# Designing a nanobody against a DUF1491 protein

The target is a DUF1491 domain-containing protein from Rhodobacterales.

Target sequence: MSEIGMTLSRLSSDSWISSYRQHLQLEGIPFYILKKGNSVAGSILIKVSMSGDLAKVYHNVLDAKGDSNWDVLIEGNHEEIDKSLERQISFDSDLWLLEVEEKEGKCLLDKPFLKRG

Starting nanobody, numbered sequentially along the chain: QVQLVESGGGLVQAGGSLRLSCAASRRSFRFFIMAWFRQAPGKEREFVAKIWSSGSDTTYGDSVKGRFTISRDNAEYLVYLQMDSLKPEDTAVYYCAAIRMVGGGSPAETPDYWGQGTQVTVSS

The two are predicted to dock like this:
Amino acid sequence: MSEIGMTLSRLSSDSWISSYRQHLQLEGIPFYILKKGNSVAGSILIKVSMSGDLAKVYHNVLDAKGDSNWDVLIEGNHEEIDKSLERQISFDSDLWLLEVEEKEGKCLLDKPFLKRG
Amino acid sequence: QVQLVESGGGLVQAGGSLRLSCAASRRSFRFFIMAWFRQAPGKEREFVAKIWSSGSDTTYGDSVKGRFTISRDNAEYLVYLQMDSLKPEDTAVYYCAAIRMVGGGSPAETPDYWGQGTQVTVSS
């Protein structure tokens, strides 16, 4: 992050999402914000819609060192996924829900520059 | 992009009924608050009704309470406006709109997507 590494700034949820959208746009990957959440610290769920009635939902998980990683929370068909997402939203009104459409599941979340933490 | 297409407008006599439909292009509309607005000639666009994603929470404009009913069918990507006891002052272009939820579960201040509108004319 910083070249000198003395203090790391964490991106707010809305800033991270804006950066993610820009990276997806460069790759021509459709991106949608289905629900906005808390702009500073709202948790982010990302639905990746693939071909063949398949989807994955990614969420952010902290490891023992406190470093964030994107991990698959659920996967299945669209109806099962969407029902689960409706429940998640009902329990956490500050949650962000994003959707990415890519037939093979390419979503860039494996790139180091898209870590949240 | 969510595309919204209204249908069901037309000419109806006062006291009559009409049902408007709005078809959404994407299954993701189920996460949006859906709404109807209307605009009469020479007037500003006015709120008519809105319905949350669950379908159980609705809000109506004062001028239509008790006469209009909003509903949605998330499986078929449809939103309806049932209009009963129609009056000449209900004459307007009716617009379907999709409103993103924001933090705290509130609707965004302005709709994110609009349909093209459908004309409703109520004759006396």
């Amino acid at each position: 992050m910083s070249e000198i590494g003395m203090t790391l700034s964490r991106l707010s949820s809305d800033s991270w999402i804006s950066s993610y959208r820009q990276h997806l746009q460069l790759e021509g990957i459709p991106f949608y914000i289905l629900k906005k959440g808390n702009s500073v610290a709202g948790s982010i769920l990302i639905k990746v819609s693939m071909s063949g009635d398949l989807a994955k939902v990614y969420h952010n998980v902290l490891d023992a060192k406190g470093d964030s990683n994107w991990d698959v929370l659920i996967e299945g068909n669209h109806e099962e996924i969407d029902k689960s997402l409706e429940r998640q939203i009902s329990f956490d009104s500050d949650l962000w829900l994003l959707e990415v459409e890519e037939k093979e599941g390419k979503c860039l979340l494996d790139k180091p520059f898209l870590k949240r933490g | 992009q969510v595309q919204l297409v209204e249908s069901g407008g037309g000419l109806v006599q006062a006291g009559g009924s009409l049902r408007l439909s709005c078809a959404a292009s994407r299954r993701s509309f189920r996460f949006f608050i859906m709404a109807w607005f209307r605009q009469a000639p020479g007037k500003e666009r006015e709120f008519v009704a809105k319905i949350w994603s669950s379908g159980s929470d609705t809000t109506y404009g004062d001028s239509v309470k008790g006469r209009f009913t909003i509903s949605r069918d998330n499986a078929e990507y449809l939103v309806y406006l049932q209009m009963d006891s129609l009056k000449p002052e209900d004459t307007a272009v009716y617009y379907c709109a999709a409103i993103r939820m924001v933090g705290g579960g509130s609707p965004a201040e302005t709709p994110d997507y609009w349909g093209q509108g459908t004309q409703v004319t109520v004759s006396s």

All structures and changes in binding described here are computed predictions, not laboratory measurements.

## Variant 1: F32Y + G105S

The starting nanobody is the first template. Its F32, in CDR1, grazes target I33 and L34, while G105, in CDR3, brushes target S93.

The variant ranks worse and is set aside. It has no reliably modelled binding position, so its contacts cannot be read. The added hydroxyl at 32 or the loss of glycine's flexibility at 105 could be responsible.

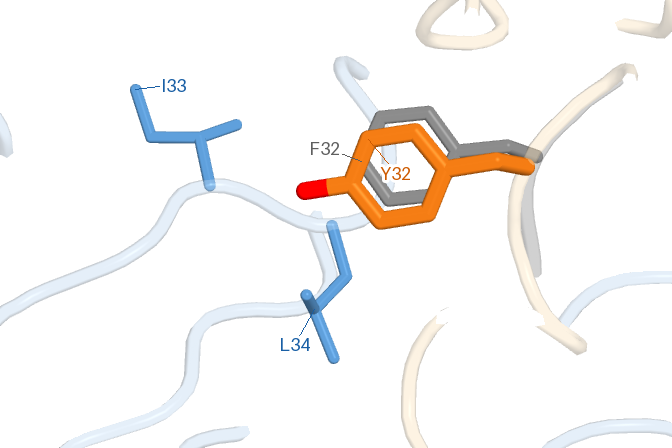
F32Y beside target I33 and L34, with the old side chain in gray, the new one in orange and target residues in blue. These views use one predicted model apiece and draw its polar contacts as dashes; a bond that most other predictions lack is treated as absent in the text.

## Variant 2: R27L + R100F

Binder R27, in CDR1, rests against target H78. R100, in CDR3, hydrogen-bonds to the backbone of target I33 and lies along I33, L34 and K36, close to that lysine's positive charge.

The calculation strongly disfavors the pair, and the template stands. No convincing complex emerges. Phenylalanine would remove the charge repulsion with target K36, but it cannot supply arginine's side-chain hydrogen bond. That loss may matter, although R27L could contribute as well.

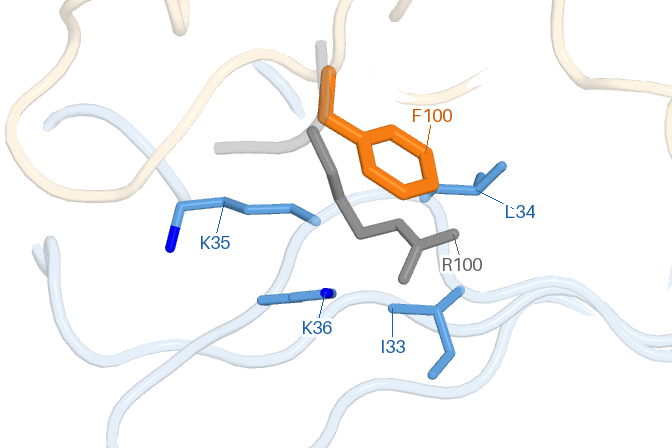
R100F beside target I33, L34, K35 and K36.

## Variant 3: R26L + F31Y

In CDR1, R26 forms salt bridges with target E99 and E101 and lies against Y32, to which it also hydrogen-bonds. Binder F31 sits among target L34, D82, L85, E86, I89 and L97.

These mutations are predicted to be very damaging and are dropped. The nanobody's placement becomes uncertain. Leucine cannot pair with the glutamates, and tyrosine brings a hydroxyl into a largely hydrophobic patch, so either could explain the result.

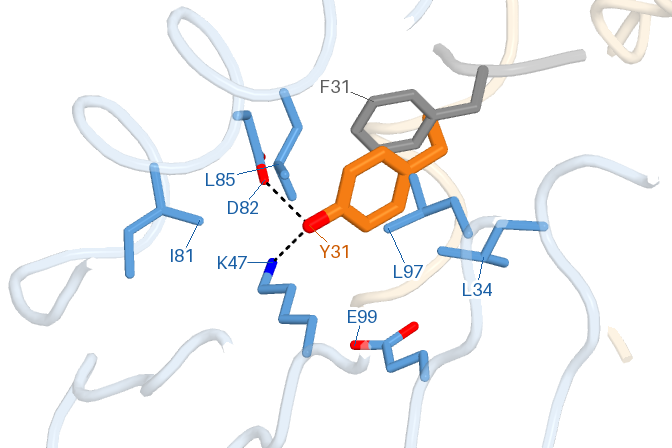
F31Y with nearby target residues, including L34, D82, L85 and L97.

## Variant 4: G103P

Binder G103, in CDR3, makes a backbone-to-backbone hydrogen bond with target K36.

Proline is predicted to be tolerated, but with no gain the template keeps glycine. P103 loses the bond and leans on target G37. Nearby, binder M101 loses contact with target K35, and G104 trades its bond to the backbone of target S93 for another with the same residue. The new contacts may roughly offset the losses.

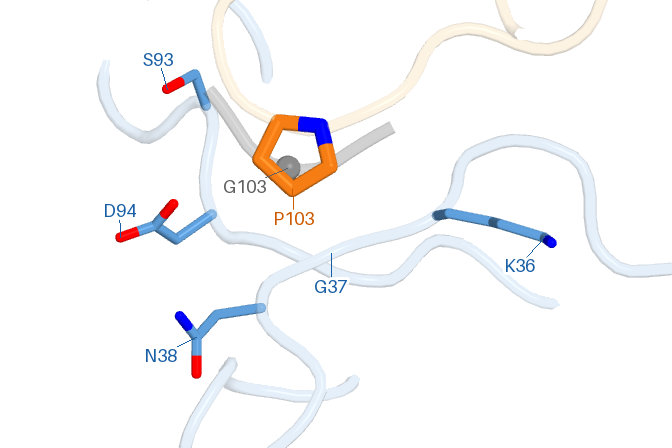
G103P among target K36, G37, N38, S93 and D94.

## Variant 5: R30F

Binder R30, in CDR1, forms salt bridges with E79 and E86 and touches D82, all on one target helix.

This variant ranks far worse and is discarded. The prediction yields no dependable pose, but the loss belongs to a single mutation. A neutral aromatic ring is probably a poor substitute for a flexible, positive side chain on such an acidic surface.

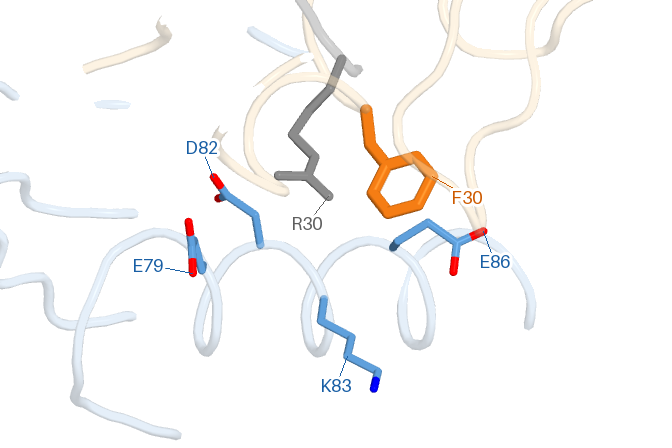
R30F facing target E79, D82, K83 and E86.

## Variant 6: F32Y + G103Q

Binder F32 has only glancing contact with target I33 and L34, and G103 bonds to the backbone of target K36.

The ranking is essentially unchanged, and so is the template. Y32 of the binder settles against target L34. Q103 keeps the backbone bond, touches target G37 and N38, and hydrogen-bonds to D94, while binder R26 loses its hydrogen bond to the target's Y32. Extra contacts evidently need not improve the prediction. Because tyrosine is accommodated here, G105S becomes the likelier cause of the decline in variant 1, though G103Q could be masking a cost.

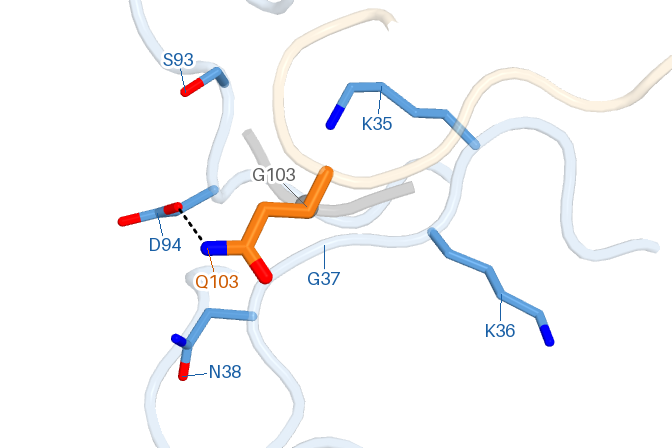
G103Q near target K36, G37, N38 and D94.

## Variant 7: S106R

Binder S106, in CDR3, has no lasting contact with the target.

Arginine is predicted to be advantageous, and this variant becomes the template. R106 makes no steady contact either. The changes appear in CDR1, where R27 gains salt bridges with target E79 and D82 while approaching the positive K47, and R26 loses its hydrogen bond to target Y32. The new charge pairs may account for the gain, but the contacts do not show how position 106 brings them about.

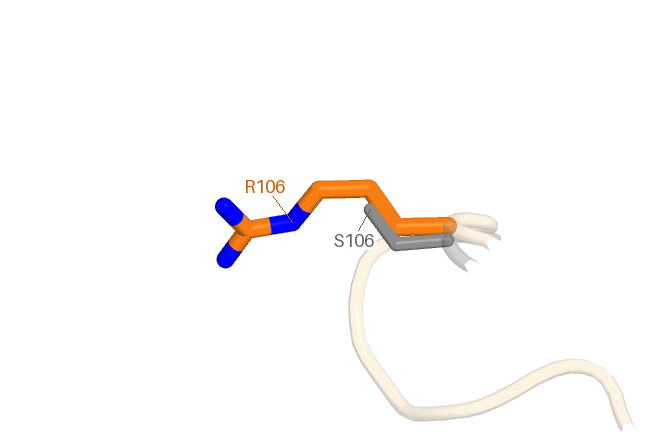
S106R, with no target residue close enough to be drawn.

## Variant 8: V102T

Binder V102, in CDR3, lies against target K36.

The calculation is indifferent to this swap, so valine stays. T102 keeps the same contact, probably because threonine has a similar branched shape. Elsewhere, binder R26 regains its hydrogen bond to target Y32 and R27 is no longer close to target K47, without evident benefit.

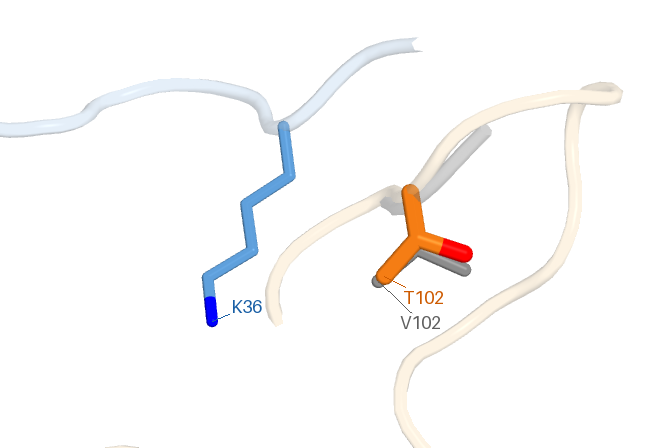
V102T next to target K36.

## Variant 9: S28N

Binder S28, in CDR1, nestles against target L34.

Asparagine underperforms in silico and is not kept. It still touches L34 and adds a hydrogen bond to target E99, but binder R26 loses its salt bridge with that glutamate, and R100 loses contact with L34. The larger side chain appears to compete with R26, replacing a charge pair with a less useful neutral bond.

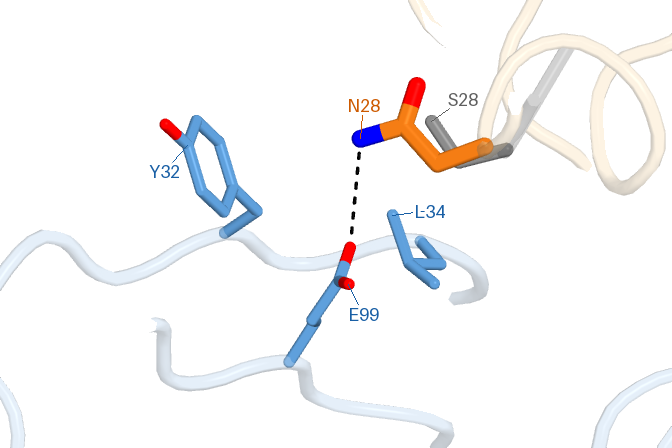
S28N beside target Y32, L34 and E99.

## Variant 10: S54D + V102T

Binder S54, in CDR2, makes no regular contact with the target, while V102 touches target K36.

The pair outperforms the template in silico and replaces it. D54 remains out of contact, and T102 stays against K36. Since V102T alone makes no difference on the same template, the gain probably comes from S54D, alone or in concert with threonine. The contacts do not explain it.

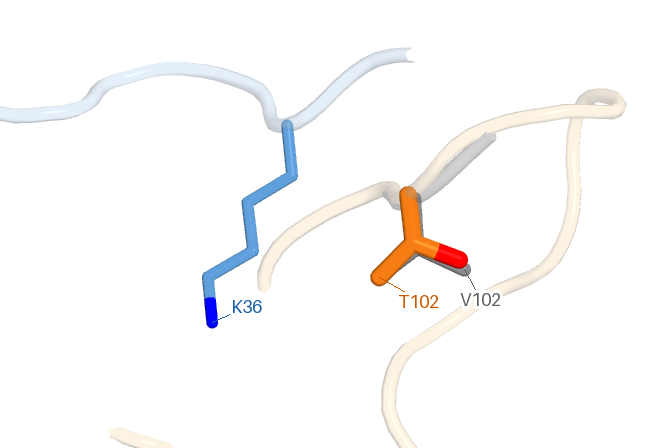
V102T, one mutation of this pair, next to target K36.

## Variant 11: W52S

Binder W52 is a bulky CDR2 residue that does not consistently reach the target.

The mutation is predicted to be neutral, and the template retains tryptophan. Serine also stays clear of the target, suggesting that the ring contributes little to this interface.

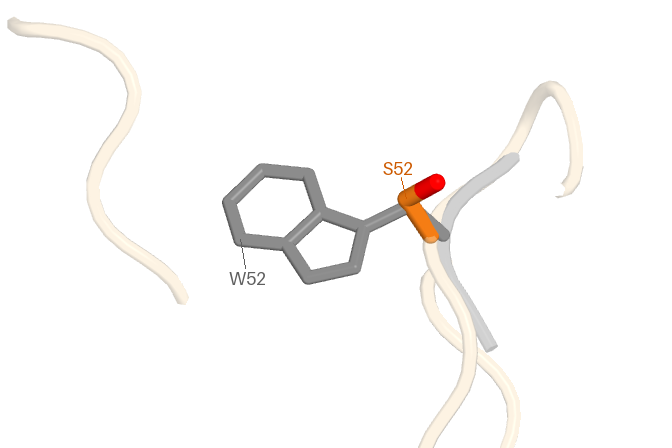
W52S, with no target residue within drawing range.

## Variant 12: R26E + F31E

Binder R26 lies against target Y32 and pairs with E99 and E101. F31 covers target L34, L85, I89 and L97 and also touches D82 and E86.

The double glutamate is heavily disfavored by the calculation and goes no further. No trustworthy arrangement of the complex is found. E26 would face like charges, and E31 would put a charge on a hydrophobic patch bordered by acids. Both are plausible penalties, and their shares cannot be separated.

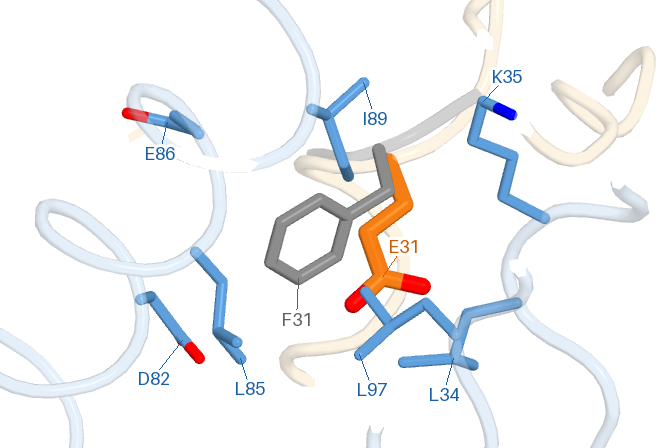
F31E near target L34, D82, L85, E86, I89 and L97, with the variant overlaid on the template's pose.

## Variant 13: R100G + T102V

In the current template, R100 hydrogen-bonds to the backbone of target I33 and runs along L34, K35 and K36. Binder T102 touches K36.

This combination ranks much worse, leaving the template in place. G100 has no steady hold on the target, and binder G103 loses its backbone bond to K36. V102 keeps its contact, and R26 recovers its hydrogen bond to target Y32. Valine and threonine are interchangeable in variant 8, so R100G is the likely cause. The arginine seems both to grip the target strand and to hold the rest of CDR3 in position.

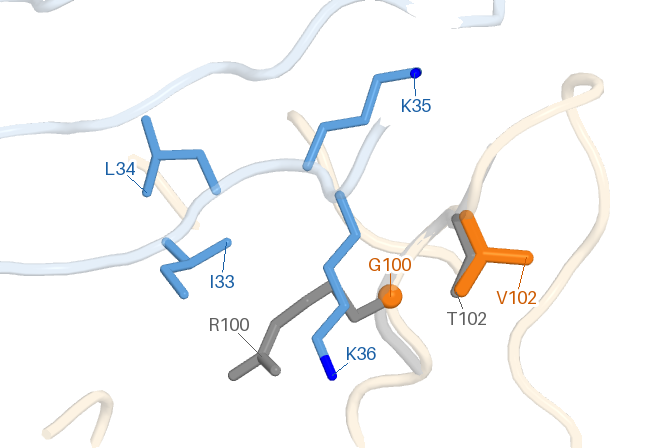
R100G + T102V along target I33, L34, K35 and K36.

## Variant 14: R27K + G104S

Binder R27 touches target H78 and forms salt bridges with E79 and D82, near K47. G104, in CDR3, hydrogen-bonds through its backbone to target S93 and D94.

The pair is predicted to be severely damaging and is rejected. The nanobody cannot be placed with confidence. Lysine preserves the charge but lacks arginine's broad hydrogen-bonding group, while serine may restrict a backbone shape that glycine allows. Either mutation could be at fault.

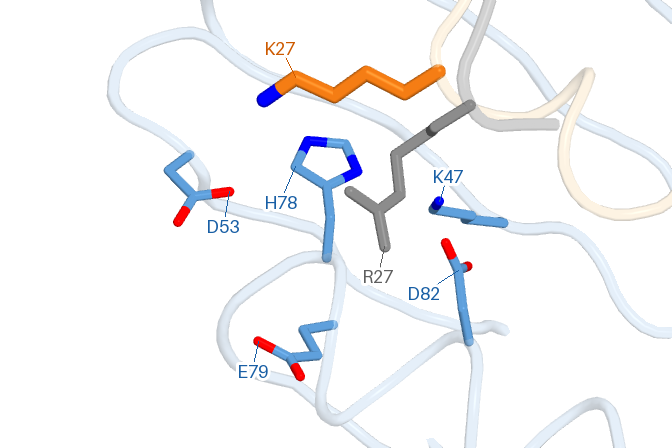
R27K near target K47, H78, E79 and D82.

## Variant 15: W52S + S53T

Neither W52 nor its CDR2 neighbor S53 keeps up any contact with the target.

The calculation favors this variant, which becomes the new template. Both positions remain off the interface, but binder R100 gains contact with target I33. W52S alone is neutral, which points to S53T or to the combination. An indirect adjustment of the loops is possible, though the contacts establish no mechanism.

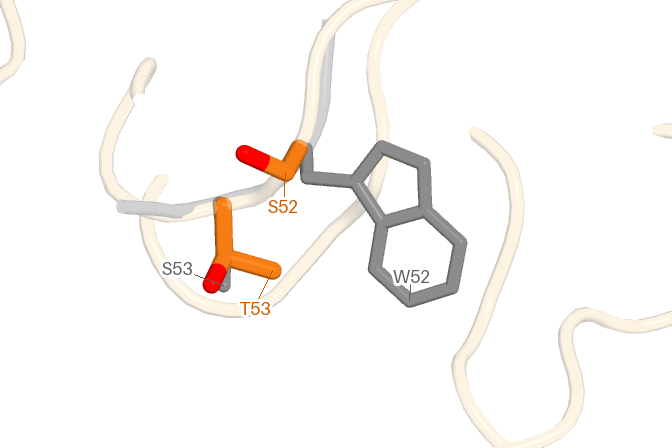
W52S + S53T, with no target residue near enough to show.

## Variant 16: I33V + T110N

Binder I33, in CDR1, and T110, in CDR3, both lack persistent target contacts.

The variant ranks level with the template and is not adopted. V33 and N110 likewise stay off the target, which probably explains why these modest changes are tolerated.

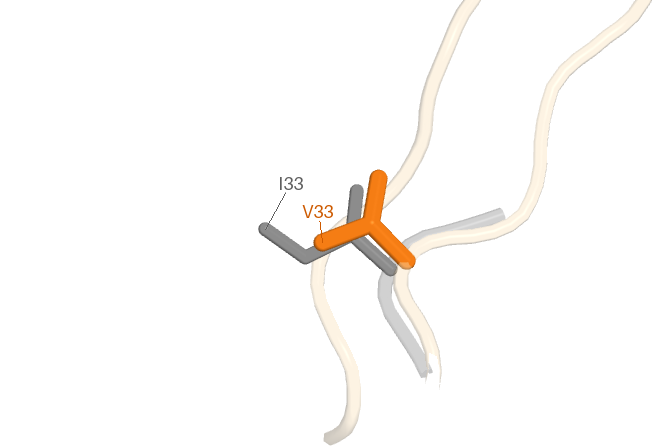
The binder's I33V mutation, with no target residue close enough to be drawn.

## The resulting design

The best design is variant 15, which carries W52S + S53T + S54D + V102T + S106R. It ranks far better than the starting nanobody, and its interface is predicted with confidence. Of the mutated residues, only T102 steadily touches the target, so the predicted gains appear largely indirect.

Final sequence: QVQLVESGGGLVQAGGSLRLSCAASRRSFRFFIMAWFRQAPGKEREFVAKISTDGSDTTYGDSVKGRFTISRDNAEYLVYLQMDSLKPEDTAVYYCAAIRMTGGGRPAETPDYWGQGTQVTVSS

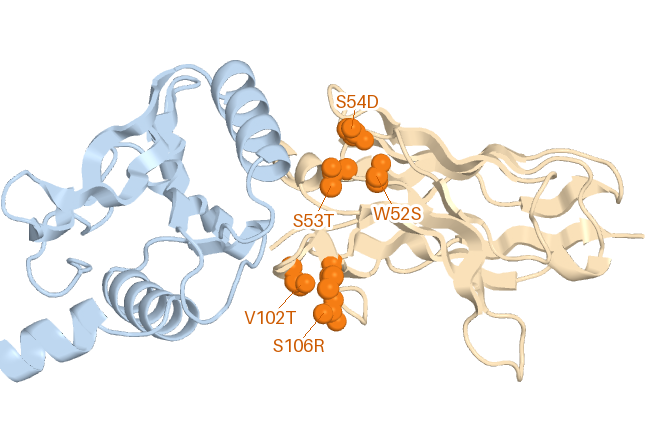
The final complex, with the target in pale blue, the nanobody in pale orange and the mutated side chains as orange spheres.

## What the target asks of a binder

The predictions favor a CDR1 that sets positive charges around an aromatic core. Binder R26 meets target E99 and E101, R27 meets E79 and D82, and R30 meets E79 and E86, while F31 covers the hydrophobic patch of L34, L85, I89 and L97. The evidence is most direct for R30, since positions 26, 27 and 31 change only in double mutants. A small serine is favored at 28, apparently leaving R26 room to reach E99.

In CDR3, the predictions favor arginine at 100, running along target I33 to K36 despite the nearby positive charge, followed by backbone hydrogen bonds from M101 and G103 to target K36 and from G104 to target S93 and D94. Position 102 accepts valine or threonine, and 103 accepts proline or, alongside F32Y, glutamine. Glycine is the safer choice at 104 and 105, although neither is tested alone.

The calculations argue against replacing the interface arginines, adding polarity at 31 or crowding R26 with asparagine at 28. With those anchors preserved, they favor changes just outside the contact surface, in CDR2 and at position 106.